Side-chain edits in a minibinder against deazaflavin-dependent nitroreductase

The target is the deazaflavin-dependent nitroreductase of Mycobacteriales.

Target sequence: MSGAEQIGHGKTVFANRAELDAFNEDVVAQLRRTGGVVEEGPYAGADRFLVLHSVGAKSGEPRQTPLFYLDVEGRWYLIGSFWGNQKHPAWVYNLLAHPNVRIEVKGQTLEAVARELEAEEREEIWARLVETAPNFAEYQAKTDRRIRLFELVR

Starting binder sequence: QEDLDEYYSDLREQLDIFLEAMDFFGGYIKKEDGQVYYVSKKGKRYPLNPSYFTFDENGIAYLR

This is the structural model for those sequences.
């Protein structure tokens, strides 16, 4: 009955730094091994993840973040939702400070520029996002900040 | 320890990414008897710390 061990009955994933780091390292390893698909774990089946290599806005140190991306007719977008939080995610601040990044996506490592969407362009892509994932309209309603969208320009 | 604030910031960012992926890949958050789980598309349950979530009237989960 080894596989019936109930991992997590009184326990939570990401319980400490080591578990958080191990989870991210495993996702990155899967993406590298498969060329862009997460095969196992909570994201099993996901095929729209990339690894963002950015520079910390304050620290200047390299950061590596596996992120979901939206593909709209061959253009790739990141969504800084932070689930309606009043602050932006750390990677958003890093992209604003250091927009020249490297990404690992679909088995390739590419240089890209993170360009924030504004005005009508932002609204067009936002509408496409909400059509695909309606919950994002609710996330926006929970915060006073406008959720920021970035295109990764290759 | 001084790293605790940084850990919680990274944890919240990770949970944001996690929930974002859920909306696209068919998983969902389940609240059951005061416990919170992510349930993957394949049906596997991953326990989540309930203190990081709030739920609206429709049962949709949000990060606190």
């Amino acid at each position: 009955m080894s596989g019936a061990e109930q991992i997590g009955h009184g326990k939570t994933v990401f319980a400490n730094r080591a578990e958080l780091d191990a989870f991210n390292e495993d996702v990155v390893a899967q993406l590298r091994r498969t060329g862009g698909v997460v095969e196992e774990g909570p994201y099993a089946g996901a095929d729209r993840f990339l690894v963002l290599h950015s520079v910390g806005a304050k620290s200047g140190e390299p950061r590596q973040t596996p992120l979901f991306y939206l593909d709209v007719e061959g253009r790739w977008y990141l969504i800084g939702s932070f689930w309606g939080n009043q602050k932006h995610p750390a990677w958003v601040y890093n992209l604003l400070a250091h927009p020249n990044v490297r990404i690992e996506v679909k088995g390739q490592t590419l240089e890209a520029v993170a360009r924030e969407l504004e005005a009508e362009e932002r609204e067009e892509i936002w509408a496409r996002l909400v059509e695909t994932a309606p919950n994002f309209a609710e996330y926006q309603a929970k915060t006073d900040r406008r959720i920021r969208l970035f295109e990764l320009v290759r | 320890q001084e790293d605790l604030d940084e850990y919680y910031s990274d944890l919240r960012e990770q949970l944001d990414i996690f929930l974002e992926a859920m909306d696209f890949f068919g998983g969902y958050i389940k609240k059951e008897d005061g416990q919170v789980y992510y349930v993957s598309k394949k049906g596997k349950r991953y326990p989540l710390n309930p203190s990081y979530f709030t739920f609206d009237e429709n049962g949709i989960a949000y990060l606190r």

All structures and effects described here are model predictions, and none has been tested by experiment.

1. The first mutant applies L19R and R45W to the starting binder, which serves as the baseline until a mutant surpasses it. Leu19, in the binder's first helix, rests on target Trp83, while Arg45, in its third strand, has no consistent partner. With these edits, contact with the target should weaken. The model cannot place the mutant reliably, so neither edit can be singled out, and both are dropped.

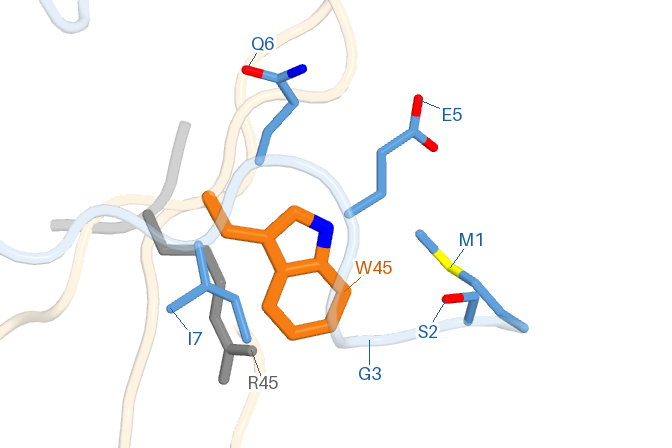
R45W beside target Met1, Ser2, Gly3, Glu5, Gln6 and Ile7, with the old side chain gray, the new one orange and target residues blue. Each close-up shows one of several predicted models, with close polar atoms joined by dashes; some don't hold up in repeat predictions, and the text doesn't count them.

2. This mutant combines I17Q, F25Y and R45W. In the helix, Ile17 touches target Leu67, and Phe25 lies against target Ala46, Arg48, Phe49 and Phe68. As a result of the edits, predicted affinity decreases. No dependable complex emerges. R45W is common to both mutants so far, which makes it a suspect without establishing its role.

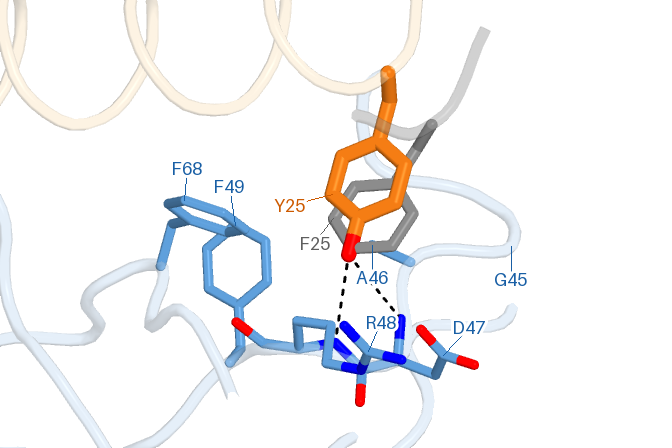
F25Y with target Ala46, Asp47, Arg48, Phe49 and Phe68.

3. The edits are E13Q and P47I. Helical Glu13 meets target Phe82, Pro89, Ala90 and Trp91, hydrogen bonding to the Ala90 backbone. Pro47, in the third strand, lies on target Lys11 and Thr12 and forms a backbone hydrogen bond with Val13. The predicted outcome for binding is a decline. The binder's placement becomes uncertain, and either site could be responsible.

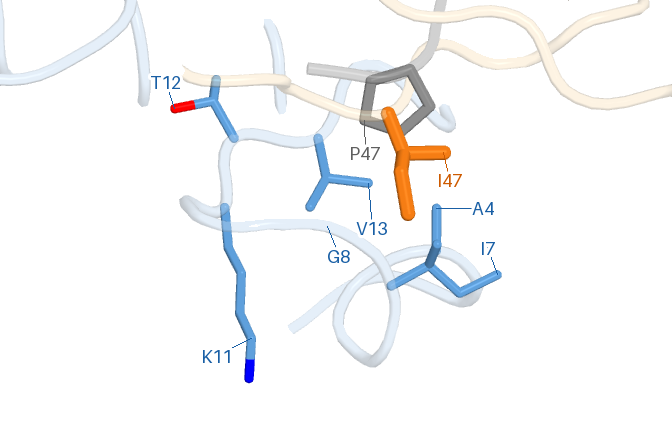
P47I near target Ile7, Lys11, Thr12 and Val13.

4. F24N replaces a helical phenylalanine nestled among target Phe68, Leu129, Thr132, Ala133 and Phe136. In the model, this edit appears to impair binding, and no clear binding mode remains. A short polar amide probably cannot fill this largely hydrophobic pocket as the ring does.

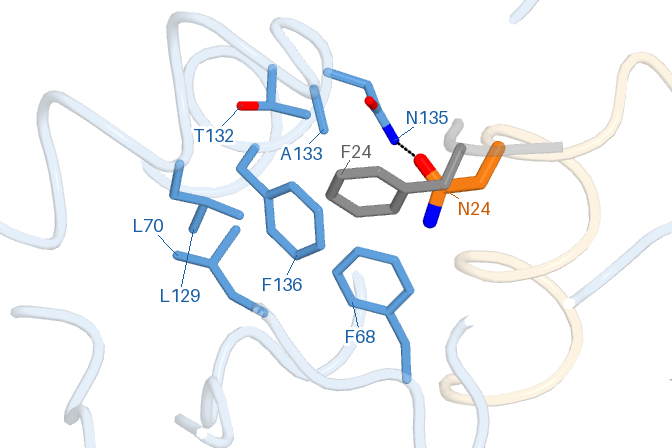
F24N among target Phe68, Leu70, Leu129, Thr132, Ala133 and Phe136.

5. This mutant carries Y7F, I17Q and N49D. Helical Tyr7 lies along target Asn16 and Arg17 and hydrogen bonds to the backbone of Phe14 and Asn16. Ile17 touches target Leu67, and the backbone of loop residue Asn49 bonds to target Thr12. When the edits are applied, contact with the target should strengthen. Phe7 gives up the hydrogen bonds but adds target Ala15 and Leu20, Gln17 stays on Leu67, and Asp49 only grazes Thr12. Better nonpolar packing at position 7 is a plausible cause, though it is not isolated. All three edits enter the baseline.

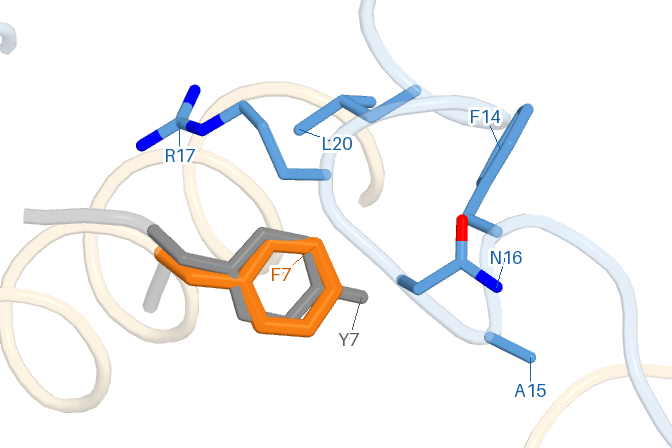
Y7F with target Phe14, Ala15, Asn16, Arg17 and Leu20.

6. L19F puts an aromatic ring where leucine rests on target Trp83. As a result, computed affinity decreases. Phe19 touches the same tryptophan, and binder Phe24 additionally reaches target Leu70, so the contacts do not explain the loss. Leucine stays.

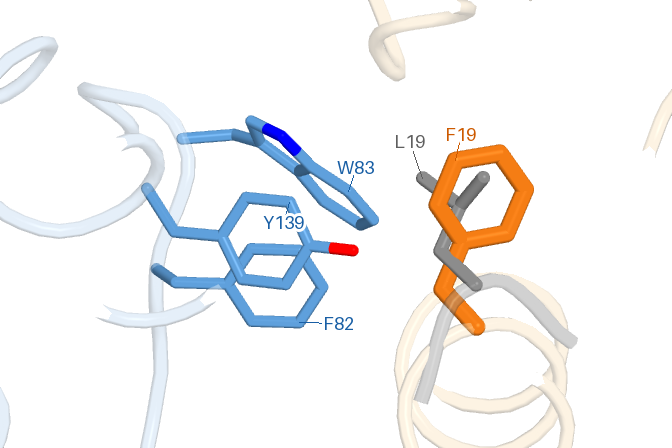
L19F beside target Phe82, Trp83 and Tyr139.

7. One change is made to the binder: Q17I, restoring isoleucine where glutamine touches target Leu67. The predicted outcome for binding is essentially no change. Ile17 meets the same leucine, which suggests that the gain in mutant 5 owes more to its other edits. The baseline keeps Gln17.

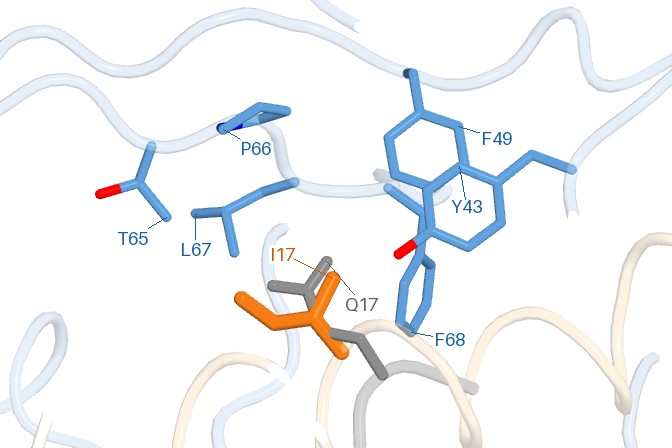
Q17I with target Tyr43, Phe49, Leu67 and Phe68.

8. The edits are L11I, P47L and D49F. Helical Leu11 lies on target Phe14, Pro47 on target Lys11 and Thr12, and Asp49 just brushes Thr12. Together they appear to impair modelled binding severely. Ile11 trades Phe14 for target Leu20, which binder Phe7 no longer reaches. Leu47 shifts to target Gly10 while keeping the backbone bond to Val13, and Phe49 settles on Thr12. Disturbed packing around target Phe14 and the residues preceding it may be the cost, but the edits cannot be separated.

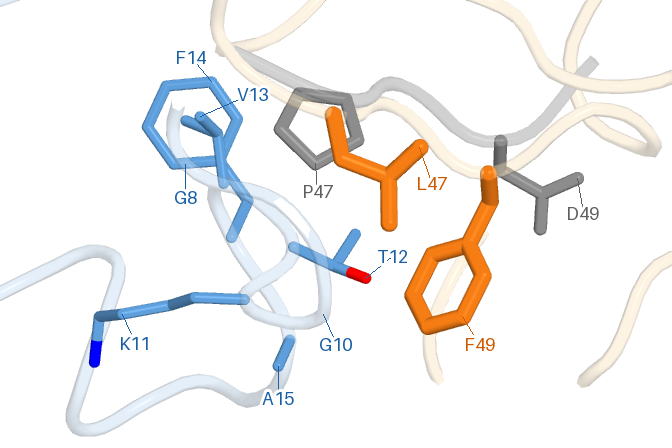
P47L and D49F along target Gly10, Lys11, Thr12, Val13 and Phe14.

9. A21F enlarges a helical alanine that sits against target Tyr43 and Phe68. When it is applied, contact with the target should weaken sharply. The model finds no convincing arrangement for the complex. The likely reason is steric: the helix lies so close to these aromatic residues that a methyl group fits where a ring does not.

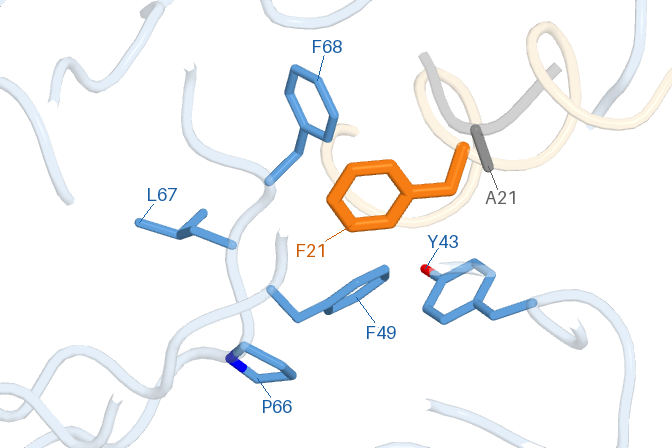
A21F facing target Tyr43, Phe49, Leu67 and Phe68.

10. E13P and Q14Y alter neighbors in the helix. Glu13 touches target Pro89 and Trp91, while Gln14 lies among target Phe14, Leu20 and Phe23 and hydrogen bonds to Asn24 and Tyr43. As a result of the edits, expected affinity decreases greatly. The mutant has no well-defined position on the target. Proline lacks the backbone NH that a helix needs, and tyrosine may crowd its site; either could account for the result.

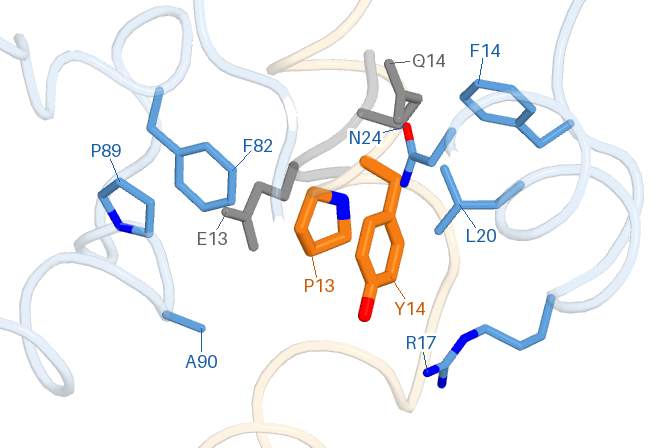
Q14Y and E13P with target Phe14, Leu20, Asn24, Phe82, Pro89 and Ala90.

11. The single edit E20Q neutralizes a helical glutamate that hydrogen bonds to target Ser81 and touches Phe136. The predicted outcome for binding is an improvement. Gln20 bonds to the backbone of target Ile79 and contacts Ile79, Phe82 and Phe136, while binder Gln17 gains a bond to the backbone of target Phe68. An amide probably suits this site because it is less costly to bury than a carboxylate and can donate to a backbone carbonyl. The edit joins the baseline.

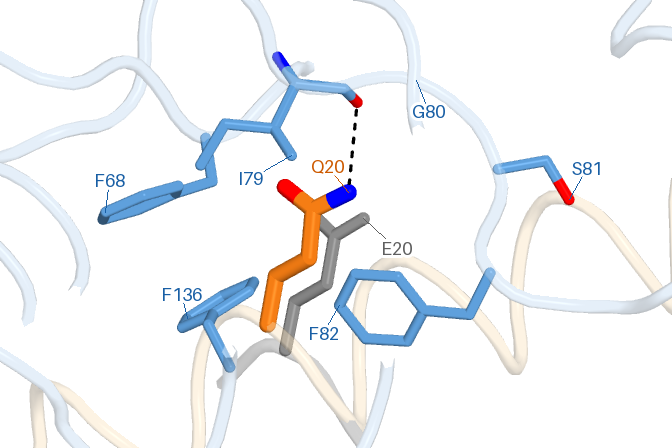
E20Q among target Phe68, Ile79, Ser81, Phe82 and Phe136.

12. This mutant pairs Q14V with Y38F. Gln14 still lies among target Phe14, Leu20 and Phe23, bonded to Asn24 and Tyr43. Tyr38, in the second strand, rests on target Pro42 and bonds to its backbone. The pair appears to improve predicted binding. Val14 and Phe38 keep the packing and shed the hydrogen bonds, and binder Asp16 gains a bond to target Ser81. Nonpolar side chains may match these hydrophobic surfaces better, although the share of each edit is unknown. Both are carried forward.

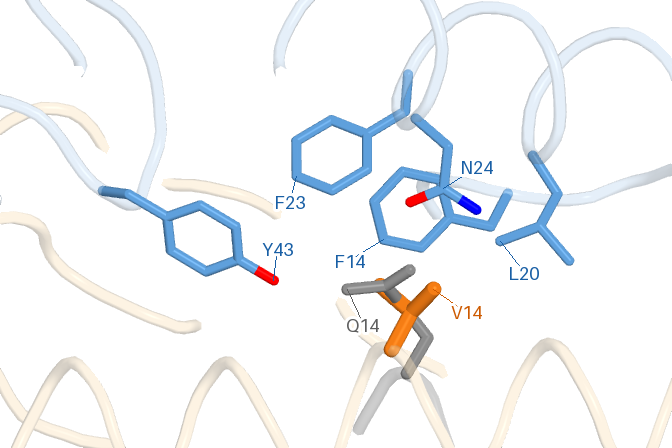
Q14V with target Phe14, Leu20, Phe23, Asn24 and Tyr43.

13. The edits are F24Q and L48M. Phe24 occupies its pocket, which now includes target Leu70, while loop residue Leu48 skims target Thr12 and Val13. When they are applied, contact with the target should weaken markedly. Met48 reaches target Val13 and Phe14, but Gln24 retains only Phe68, and binder Asp23 loses packing against target Phe136 and Tyr139. In light of mutant 4, the vacated pocket is the likelier cause.

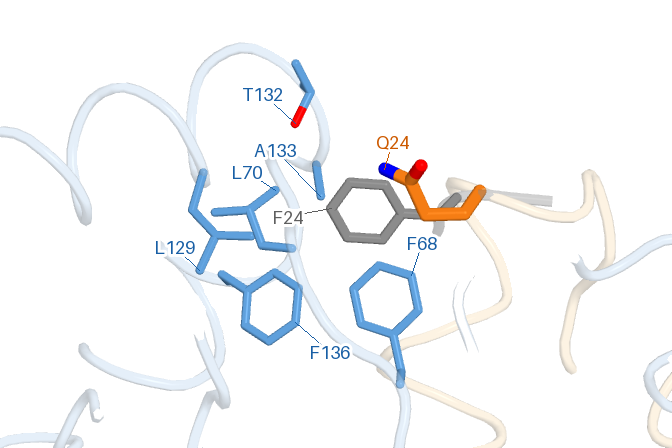
F24Q among target Phe68, Leu70, Leu129, Thr132, Ala133 and Phe136.

14. This mutant carries L11K and Y62N. Leu11 touches target Phe14 and Leu20, and Tyr62, in the fifth strand, spans target Trp83, Tyr139 and Lys142. As a result of the edits, modelled affinity decreases. Lys11 stays on Phe14 and bonds to its backbone but leaves Leu20, while Asn62 offers only a hydrogen bond to Lys142. The new polar contacts seem not to repay the lost packing.

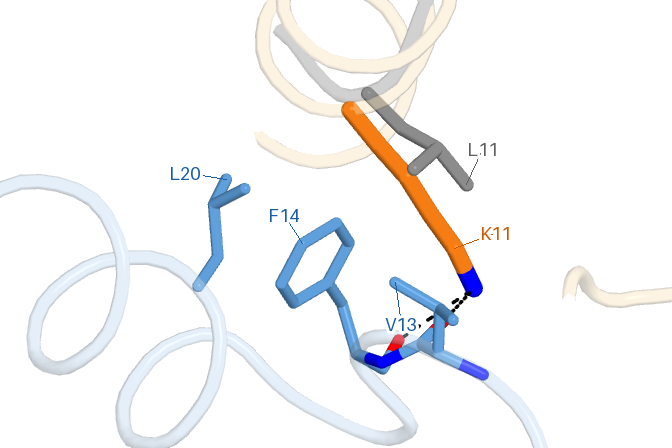
L11K beside target Val13, Phe14 and Leu20.

15. Two changes are made to the binder: D49N and A61V. Asp49 grazes target Thr12, and Ala61, in the fifth strand, is in marginal contact with target Tyr139. The predicted outcome for binding is a decline. Asn49 sits more closely on Thr12, Val61 only brushes target Trp83 and Tyr139, and binder Asp23 loses packing on target Asn135. These small shifts give no clear explanation.

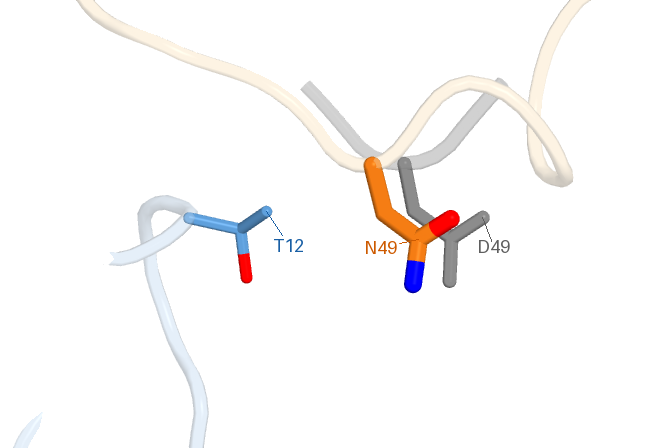
D49N next to target Thr12.

16. Q17Y replaces a glutamine that now touches target Tyr43 and Leu67 and bonds to the Phe68 backbone. In the model, it appears to impair binding severely. Tyr17 contacts target Phe23, Phe49, Pro66 and Leu67 and bonds to Asn24, but the Phe68 bond disappears. Binder Asp16 also leaves target Ser81, and binder Phe18 leaves target Phe14. Since glutamine and isoleucine are both tolerated here, the ring's bulk probably unsettles the helix's fit despite its new contacts.

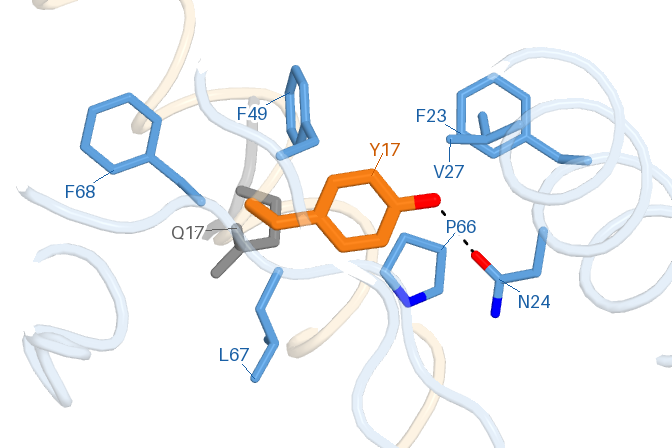
Q17Y with target Phe23, Asn24, Phe49, Pro66, Leu67 and Phe68.

17. L19R is made alone, at a leucine that now only skirts target Tyr139. When it is applied, contact with the target should strengthen. Arg19 lies against target Trp83 and Tyr139 and hydrogen bonds to the latter. Its long, flexible chain and polar tip probably bridge these rings in a way that leucine and phenylalanine cannot. The result casts further suspicion on R45W in mutant 1, although the baseline has changed since then. Arg19 is retained.

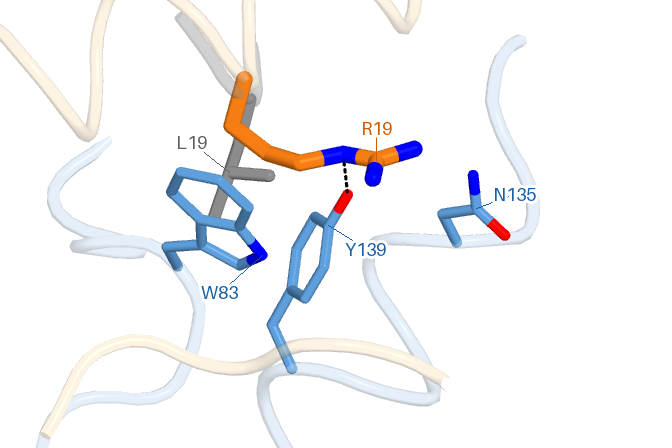
L19R with target Trp83, Asn135 and Tyr139.

18. The edits are F7Y, R19V and Y62E. Phe7 lies on target Asn16, Arg17 and Leu20, Arg19 bridges target Trp83 and Tyr139, and Tyr62 rests on target Glu138, Tyr139 and Lys142. As a result of the edits, predicted affinity decreases steeply. Tyr7 regains a bond to the target Phe14 backbone, Val19 keeps the packing but not the hydrogen bond, and Glu62 touches only Lys142, forming a salt bridge. Binder Leu63 loses its backbone bonds to target Trp83 and Asn85. Loosening of this edge of the interface may explain the drop, though no edit is isolated.

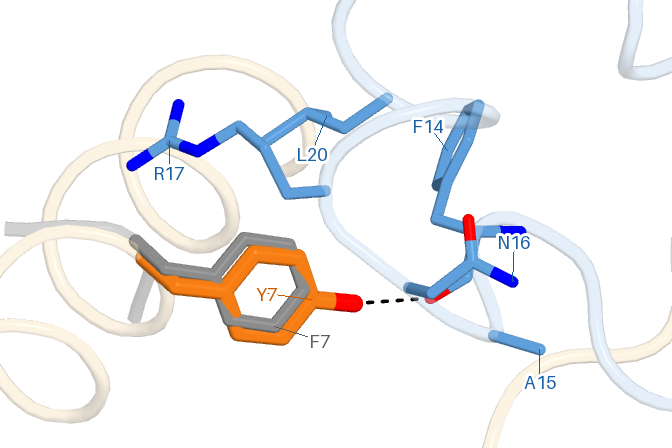
F7Y with target Phe14, Ala15, Asn16, Arg17 and Leu20.

19. Three changes are made in the helix: R12L, E13P and V14T. Arg12 touches target Phe82, Glu13 meets target Phe82, Pro89 and Ala90 and bonds to the backbone of Ala90 and Trp91, and Val14 sits among target Phe14, Leu20 and Phe23. The predicted outcome for binding is a large decline. As in mutant 10, the complex cannot be modelled with confidence. The shared Pro13 is the leading suspect, although it is never tested alone.

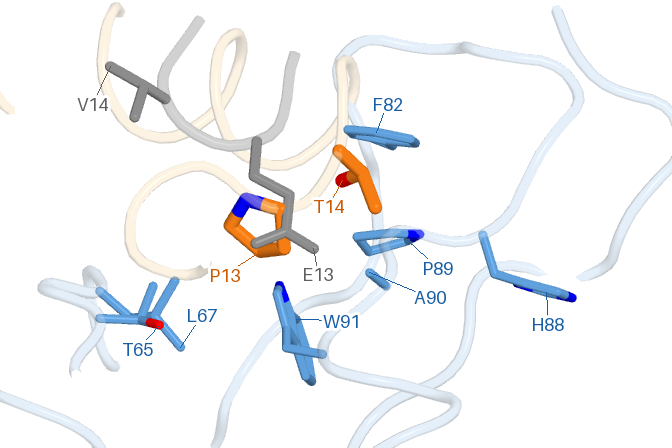
E13P and V14T, overlaid on the baseline's pose, with target Leu67, Phe82, Pro89, Ala90 and Trp91.

The best design overall is mutant 17, which carries Y7F, Q14V, I17Q, L19R, E20Q, Y38F and N49D. It is predicted to bind far better than the starting binder, and its interface is modelled with confidence.

Final binder sequence: QEDLDEFYSDLREVLDQFRQAMDFFGGYIKKEDGQVYFVSKKGKRYPLDPSYFTFDENGIAYLR

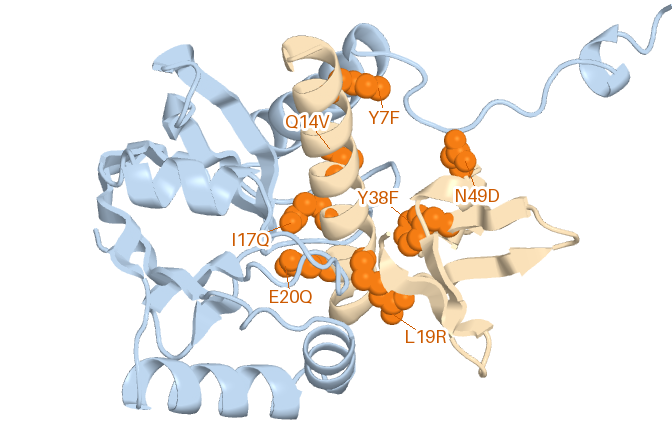
The whole final complex, with the target pale blue, the binder pale orange and side chains that differ from the start shown as orange spheres.

Against this target, the predictions favor a helix with closely fitted nonpolar side chains. Binder position 24 calls for a large hydrophobic residue such as phenylalanine, in the pocket lined by target Phe68, Leu70, Leu129 and Phe136. Position 21 favors the small alanine, and position 17 accepts glutamine or isoleucine. Binder Phe7, Leu11, Val14 and Phe18 cover the patch around target Phe14, Leu20 and Phe23, and binder Phe25 rests on target Phe49 and Phe68, though these residues are not tested individually.

The polar residues best supported are a neutral glutamine at binder position 20, bonded to the target Ile79 backbone, and an arginine at 19, spanning target Trp83 and Tyr139. On weaker evidence, the predictions also favor keeping binder Glu13 against target Pro89 and Ala90, binder Pro47 beside target Thr12 and Val13, and binder Tyr62 against target Tyr139 and Lys142. They disfavor aromatic rings at binder positions 17, 19 and 21, polar amides at 24, glutamate at 20 and, less certainly, proline at 13 and tryptophan at 45. Here a new hydrogen bond or salt bridge is seldom predicted to compensate for lost packing.